# Mutations in a minibinder against a bacterial DUF59 domain-containing protein

The target was a bacterial DUF59 domain-containing protein.

Target sequence: MPSEHEHRDYFDFGGEPPPPETPDVERPEGEDDPALLEPVLEALRTVRDPEIPVNIVELGLIYELVAKKGGIVFVEMTLTTPACPVAQSMPGEVEKAALTVPGVNEVRVKLVWTPPWDRDRMTEEAKLELGLL

Starting binder sequence: SLMEDLLDALAEIESDEELKRRMREIIDRYESERLLELAVRQAEKWASNPEQMRTLQRLYPGIYDVERVLRFARMLKELAVEFKPKARARRRSQ

Predicted starting complex, target first:
Amino acid sequence: MPSEHEHRDYFDFGGEPPPPETPDVERPEGEDDPALLEPVLEALRTVRDPEIPVNIVELGLIYELVAKKGGIVFVEMTLTTPACPVAQSMPGEVEKAALTVPGVNEVRVKLVWTPPWDRDRMTEEAKLELGLL
Amino acid sequence: SLMEDLLDALAEIESDEELKRRMREIIDRYESERLLELAVRQAEKWASNPEQMRTLQRLYPGIYDVERVLRFARMLKELAVEFKPKARARRRSQ
Repeated sequence: MPSEHEHRDYFDFGGEPPPPETPDVERPEGEDDPALLEPVLEALRTVRDPEIPVNIVELGLIYELVAKKGGIVFVEMTLTTPACPVAQSMPGEVEKAALTVPGVNEVRVKLVWTPPWDRDRMTEEAKLELGLL
Repeated sequence: SLMEDLLDALAEIESDEELKRRMREIIDRYESERLLELAVRQAEKWASNPEQMRTLQRLYPGIYDVERVLRFARMLKELAVEFKPKARARRRSQ
């Protein structure tokens, strides 16, 4: 009995089990293609969090964005909470958005939980839109 | 910001009496009728719109009780009615 209660404390992500980790997604290697970065970032601004009406770039959910020659894009991102009900669908939305950019042929999305997202990662513009400034 | 300080207090303080006292201290520290009016409007949006309420709760996980947000909005409106900028009260027309 007590050991099972202690296991529940391990799941402090809002009292639910941690979501399944994204499979180990490797950062691409090869020569950088920096010309793709701004178009991809702009495409990611079309992706909105379903609970917070702000795009994921302004929310500060994108931790790393890498673009390589050959059109390989890598996105490391998180969500506003590990208990987020859209954890399974958000990487697909990000992939779809990035694939709209001419020259992008493959998108790898890594969902991470460390460091945890904090509302202070939001831009000033996002905070203003949400009434926090 | 005024609203962020108010929401931090809401998330941390369980007693309504203690919360209202803290909110009054925060409001007095900012001494801004304009910021207070904006905060009242925003709190009313959160209180009256389920989507806005869900957004608030996602931003501040410690704020999980809709009834508390309703009471917070009411307290804020009451405090806004009580608010008198001290500098304006002292600047009487000659």

All structures and effects described here came from computed predictions of the interface, not from measurements.

1. The first mutant carried M3A/W46F/L59A. In the starting binder, Met3 grazed target Gly131 and Leu132, Trp46 rested on Leu132, and Leu59 lay against target Ile52, Met122 and Leu130 while its backbone hydrogen-bonded to Arg119. The mutant ranked far worse, and the starting design remained the parent sequence. No reliable binding arrangement was predicted. Shrinking three hydrophobic side chains probably removed too much buried surface, although no single mutation could be blamed.

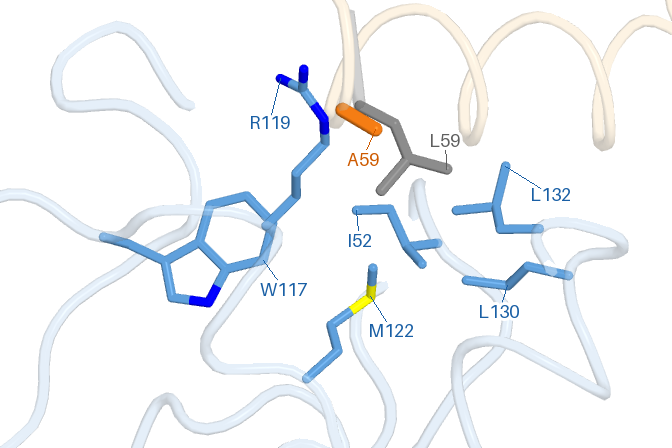
L59A is shown with target Ile52, Arg119, Met122 and Leu130, with the old side chain in gray, the new one in orange and target residues in blue. Only one of the repeated predictions is pictured each time, with dashes for its possible hydrogen bonds; the text follows the consensus of the predictions, so the two can differ.

2. S1V changed the binder's first residue, which hydrogen-bonded to the backbone of target Leu132 and touched Leu133. It came out behind in the prediction and was dropped. Valine kept the Leu133 contact but lost the hydrogen bond, suggesting that a small polar group suited the target's C-terminal tail better than extra hydrophobic bulk.

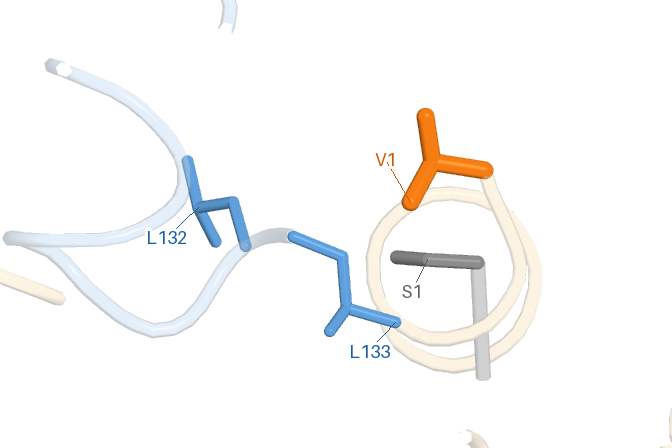
S1V is shown beside target Leu132 and Leu133.

3. R58I replaced an arginine in binder helix 4 that lay across target Glu51, Ile52, Thr80 and Thr81 and hydrogen-bonded to Thr80. This mutant ranked far better and became the parent sequence. Ile58 gave up Thr80 but kept the other contacts. Elsewhere, target Leu133 gained a backbone hydrogen bond with binder Leu2 and a contact with binder Leu38. A compact hydrophobic side chain may have fitted these target loops better than a long, flexible, charged one, letting the binder settle against the tail as well.

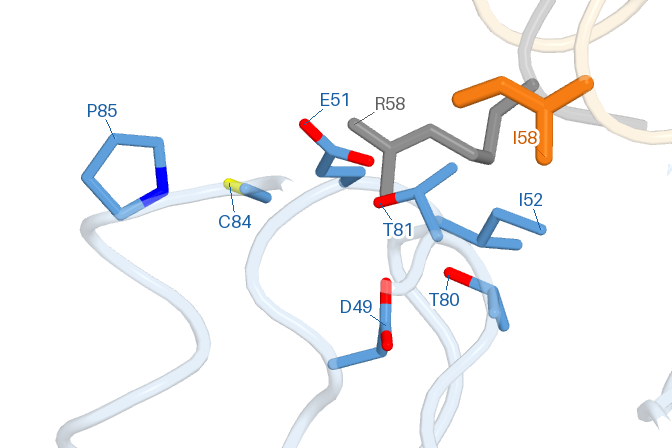
R58I is shown among target Glu51, Ile52, Thr80 and Thr81.

4. L2Y/D8S/L59F altered the binder's Leu2, whose backbone bonded to target Leu133; its Asp8, which formed a salt bridge with target Arg119; and its Leu59, seated on target Ile52, Met122 and Leu130. The combination was expected to hurt greatly and was rejected. The binder could no longer be placed with confidence. Phenylalanine may have crowded the hydrophobic patch, but its effect could not be separated from the others.

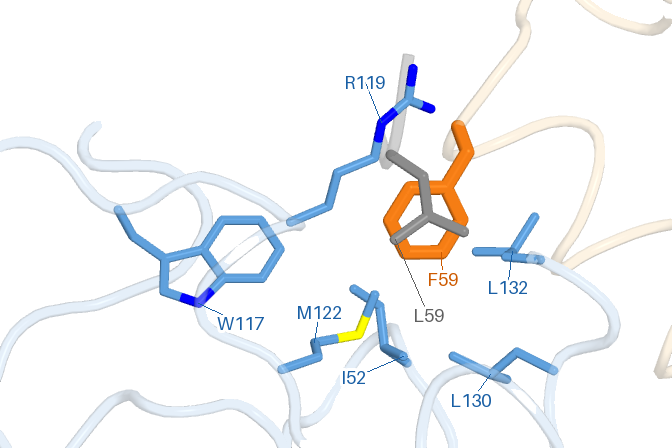
L59F is shown with target Ile52, Trp117, Met122 and Leu130.

5. In E4S/L38I/Y60R, the replaced binder residues were Glu4, which paired with target Lys127 and touched Leu132 near the like-charged Asp120; Leu38, which met target Leu133; and Tyr60, which leaned on and hydrogen-bonded to target Arg119. The mutant fell far behind the parent sequence in the prediction. It yielded no dependable complex. Losing a salt bridge and placing a positive charge beside Arg119 were both plausible causes.

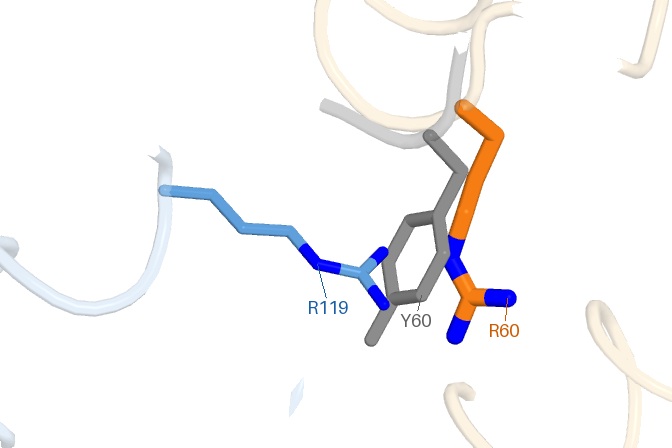
Y60R is shown next to target Arg119.

6. L2Y/L35T/L38M changed three binder leucines around target Leu133: Leu2 bonded to its backbone, Leu35 brushed it and Leu38 rested against it. The ranking was essentially unchanged, and the parent sequence was kept. None of the new residues held a steady target contact, while binder Leu59 gained one with target Arg119. These leucines therefore appeared replaceable, at least together, and L2Y was unlikely to explain mutant 4 by itself.

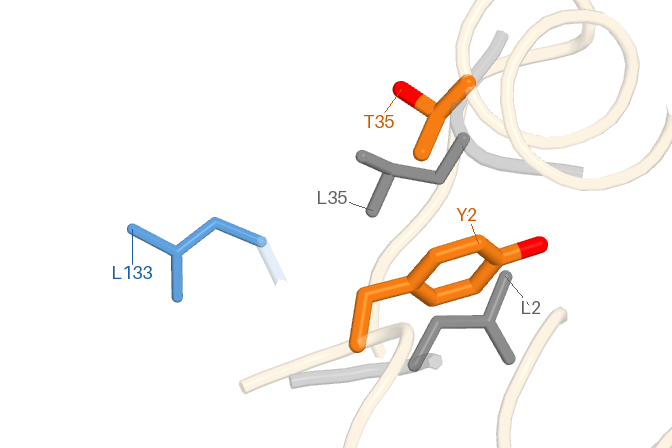
L2Y and L35T are shown with target Leu133.

7. Q42L replaced a glutamine in binder helix 3 that sat against target Gly131. It ranked far worse and was discarded. Leu42 still met Gly131, but binder Leu2, Met3 and Leu38 lost contacts with target Leu132 or Leu133, and binder Leu59 gained one with target Arg119. Glycine leaves its polar backbone exposed, so a branched hydrophobic neighbor may have suited it poorly and displaced the tail.

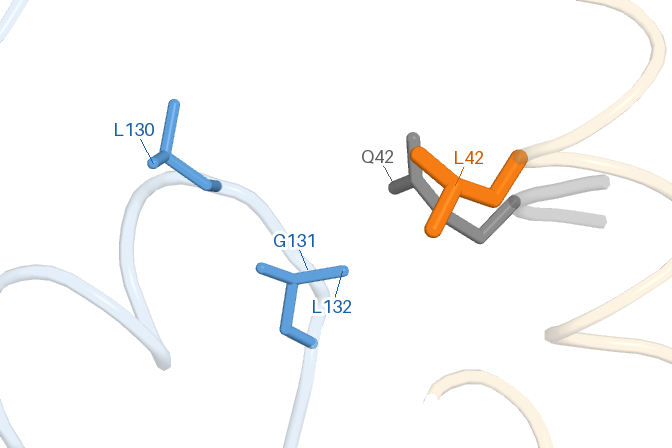
Q42L is shown beside target Leu130, Gly131 and Leu132.

8. L2F/D8N/L59R involved the binder residues that bonded to the backbone of target Leu133, paired with Arg119 and covered the Ile52, Met122 and Leu130 patch, respectively. The prediction put this mutant far behind the parent sequence. Its position on the target was uncertain. Arginine at 59 would bring a charge onto a hydrophobic surface near the positive target Arg119, a likely penalty that this mutant did not isolate.

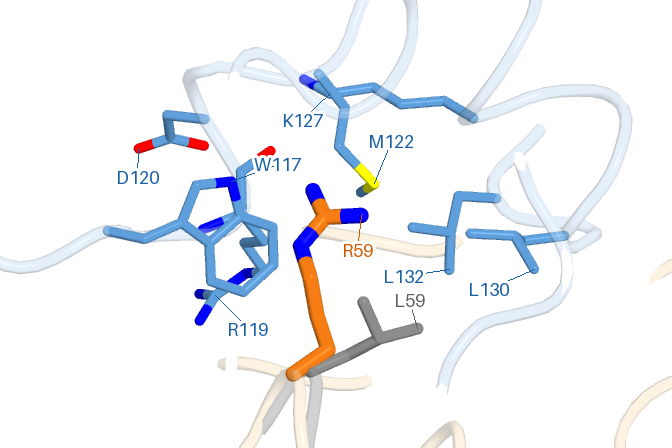
L59R is shown with target Arg119, Met122, Lys127 and Leu130.

9. K20F/Q52E/T55I combined one mutation in binder helix 2 with two in helix 4. Lys20 and Gln52 had no steady contact with the target, whereas Thr55 touched target Ile52. The mutant came out ahead in the prediction, and all three mutations entered the parent sequence. Phe20 and Glu52 also lacked steady contacts, and Ile55 only skimmed target Glu51, Pro53 and Leu130. The contacts did not explain the gain, and no one mutation could be credited.

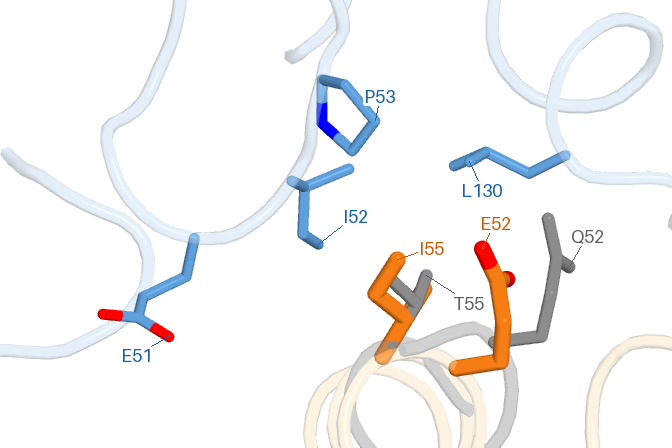
T55I and Q52E are shown with target Glu51, Ile52, Pro53 and Leu130.

10. S1A/M3Q/L59A changed binder Ser1 and Met3, which both held target Leu132 and Leu133, and binder Leu59, now resting on target Met122 and Leu130. It ranked worse and was not retained. Ala1 lost the hydrogen bond to Leu132, while Gln3 bonded to the backbone of target Gly131 and touched both terminal leucines. Ala59 kept its backbone bond to target Arg119 but exchanged Met122 and Leu130 for Leu132. Neighboring contacts also rearranged, apparently without making up for the losses.

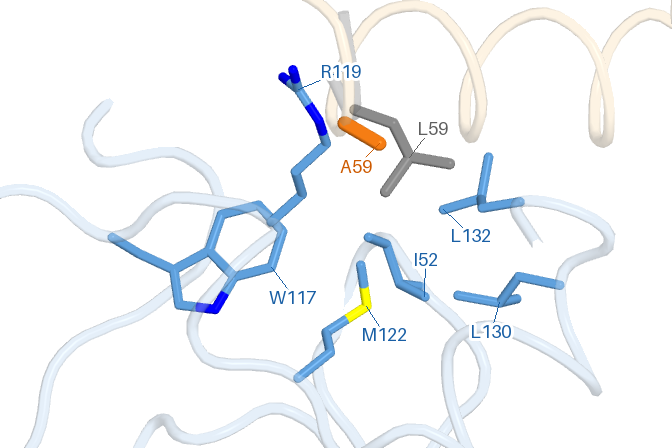
L59A is shown among target Arg119, Met122, Leu130 and Leu132.

11. R88E reversed the charge of a residue in binder helix 6 that made no lasting contact with the target. It was expected neither to help nor to hurt, and Arg88 was kept. Glu88 likewise stayed away from the target, probably too far for its charge to matter.

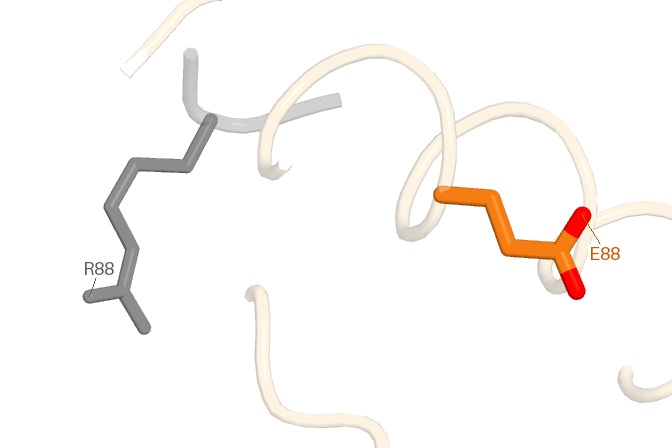
R88E is shown with no target residue near enough to be drawn.

12. L38V shortened the residue in binder helix 3 that leaned on target Leu133. The mutant ranked worse than the parent sequence. Val38 no longer held Leu133, and the backbone bonds from binder Leu2 and Met3 to that residue disappeared. Because methionine had been tolerated in mutant 6 without a steady contact, lost packing was probably not the whole cause. Valine's short, beta-branched shape may also have suited this helix poorly.

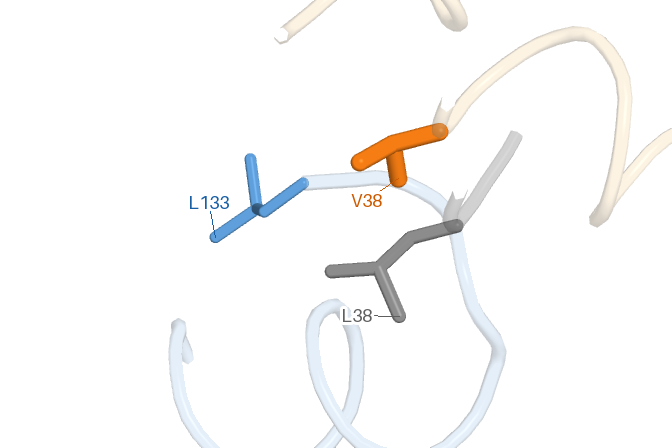
L38V is shown with target Leu133.

13. D8A removed the carboxylate in binder helix 1 that formed a salt bridge with target Arg119. The mutant came out about level in the prediction and was not carried forward. Ala8 had no stable target contact. The salt bridge seemed to contribute little, as is common for charge pairs that compete with water, making position 8 a less likely cause of the losses in mutants 4 and 8.

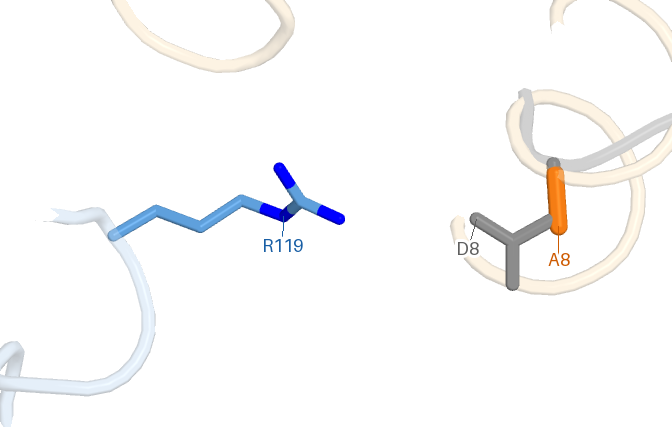
D8A is shown with target Arg119.

14. S15D/Y64E/R74E placed acidic residues at two binder loop positions and one in helix 5, none of which steadily touched the target. The ranking hardly moved, so the parent sequence stood. The new residues also stayed off the interface, although binder Glu4 came close to the like-charged target Asp120. Added negative charge appeared to be tolerated at these sites.

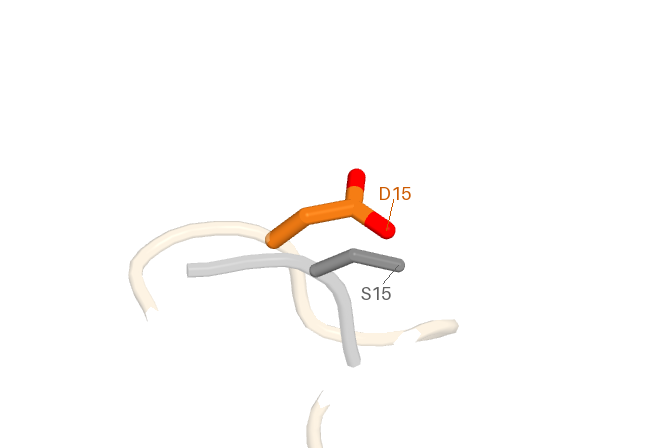
S15D is shown with no target residue within drawing range.

15. L59A, this time alone, trimmed the binder leucine that covered target Met122 and Leu130. It ranked far worse and was rejected. Ala59 retained the backbone bond to target Arg119 but lost both hydrophobic contacts, and binder residues 1 to 3 lost their hydrogen bonds to the target's tail. Leu59 thus appeared to anchor the wider interface. The milder loss in mutant 10 suggested that its other mutations had partly compensated.

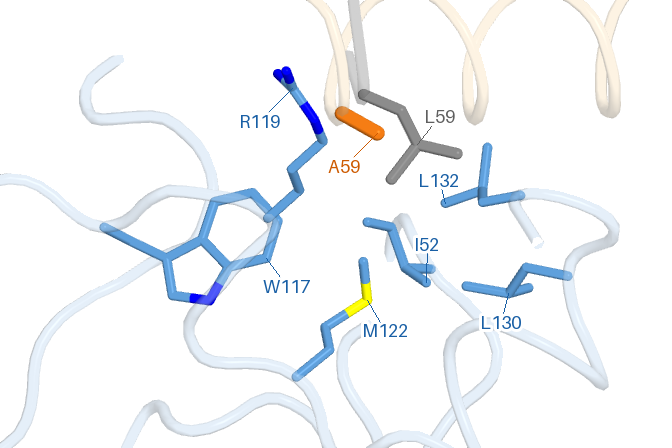
L59A is shown with target Ile52, Arg119, Met122 and Leu130.

16. W46F reduced the aromatic side chain in binder helix 3 that lay against target Leu132. This mutation was expected to hurt, and tryptophan stayed. Phe46 made only glancing contact with target Leu130 and Leu132, and binder Leu2 and Met3 lost their backbone bonds to target Leu133. The larger indole ring probably helped to hold the tail in position.

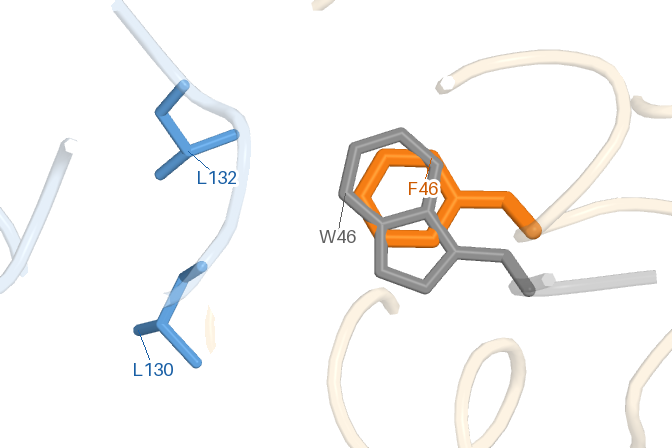
W46F is shown near target Leu130 and Leu132.

17. S1G/L35I/L59R changed the binder's Ser1, hydrogen-bonded to target Leu132; its Leu35, in light contact with target Leu133; and its Leu59, on target Met122 and Leu130. The mutant ranked far below the parent sequence. No trustworthy arrangement of the two chains emerged. As in mutant 8, a charge on the hydrophobic patch was the likeliest cause, though losing the serine hydroxyl may have contributed.

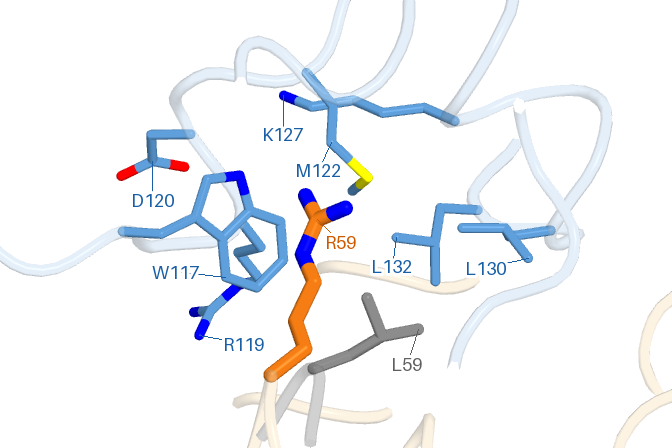
L59R is shown among target Arg119, Asp120, Met122 and Leu130.

18. Q42M exchanged the binder glutamine beside target Gly131 for a nonpolar residue of similar length. It came out behind in the prediction and was dropped. Met42 preserved the Gly131 contact, but binder Leu2, Met3 and Leu38 lost their interactions with target Leu133. Together with Q42L, this suggested that the polar amide helped to seat the tail, with unbranched methionine perhaps less disruptive than leucine.

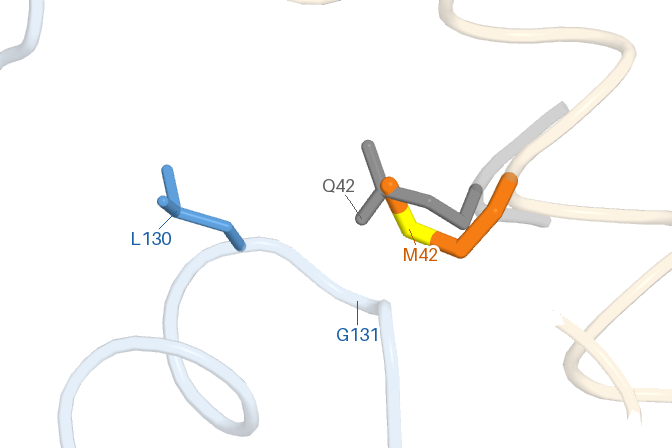
Q42M is shown beside target Leu130 and Gly131.

The best design was mutant 9, which carried K20F/Q52E/T55I/R58I relative to the start. It ranked far better than the starting binder, and its interface was predicted with confidence.

Final binder sequence: SLMEDLLDALAEIESDEELFRRMREIIDRYESERLLELAVRQAEKWASNPEEMRILQILYPGIYDVERVLRFARMLKELAVEFKPKARARRRSQ

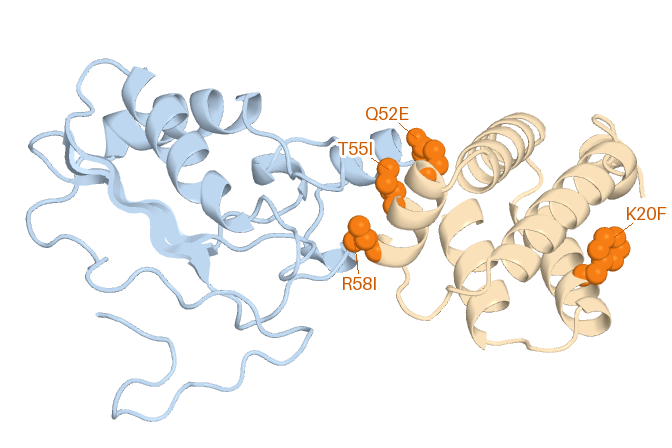
The final complex is shown with the target in pale blue, the binder in pale orange and the side chains that differ from the start as orange spheres.

The predictions favored aliphatic side chains at two adjacent positions in binder helix 4. Isoleucine at 58, against target Glu51 and Ile52, ranked far ahead of arginine. Leucine at 59 covered target Met122 and Leu130, where alanine appeared too small. Phenylalanine and arginine at 59 were tried only alongside other mutations, but all of those mutants ranked far worse.

The predictions also favored a close fit around the target's tail, from Gly131 to Leu133. On the binder this meant a small hydrogen-bonding serine at 1, a polar glutamine at 42, a large aromatic tryptophan at 46, and leucine rather than valine at 38. The backbones of binder residues 2 and 3 bonded to target Leu133, and losing these bonds often accompanied a worse ranking. Binder Glu4 and Tyr60 engaged target Lys127 and Arg119, respectively, although neither was tested alone. The salt bridge from binder Asp8 and the distant charge changes in mutants 11 and 14 mattered little. The changes to avoid, on these predictions, were shrinking the side chains at 38, 46 or 59, placing arginine at 58 or probably 59, and making position 1 or 42 hydrophobic.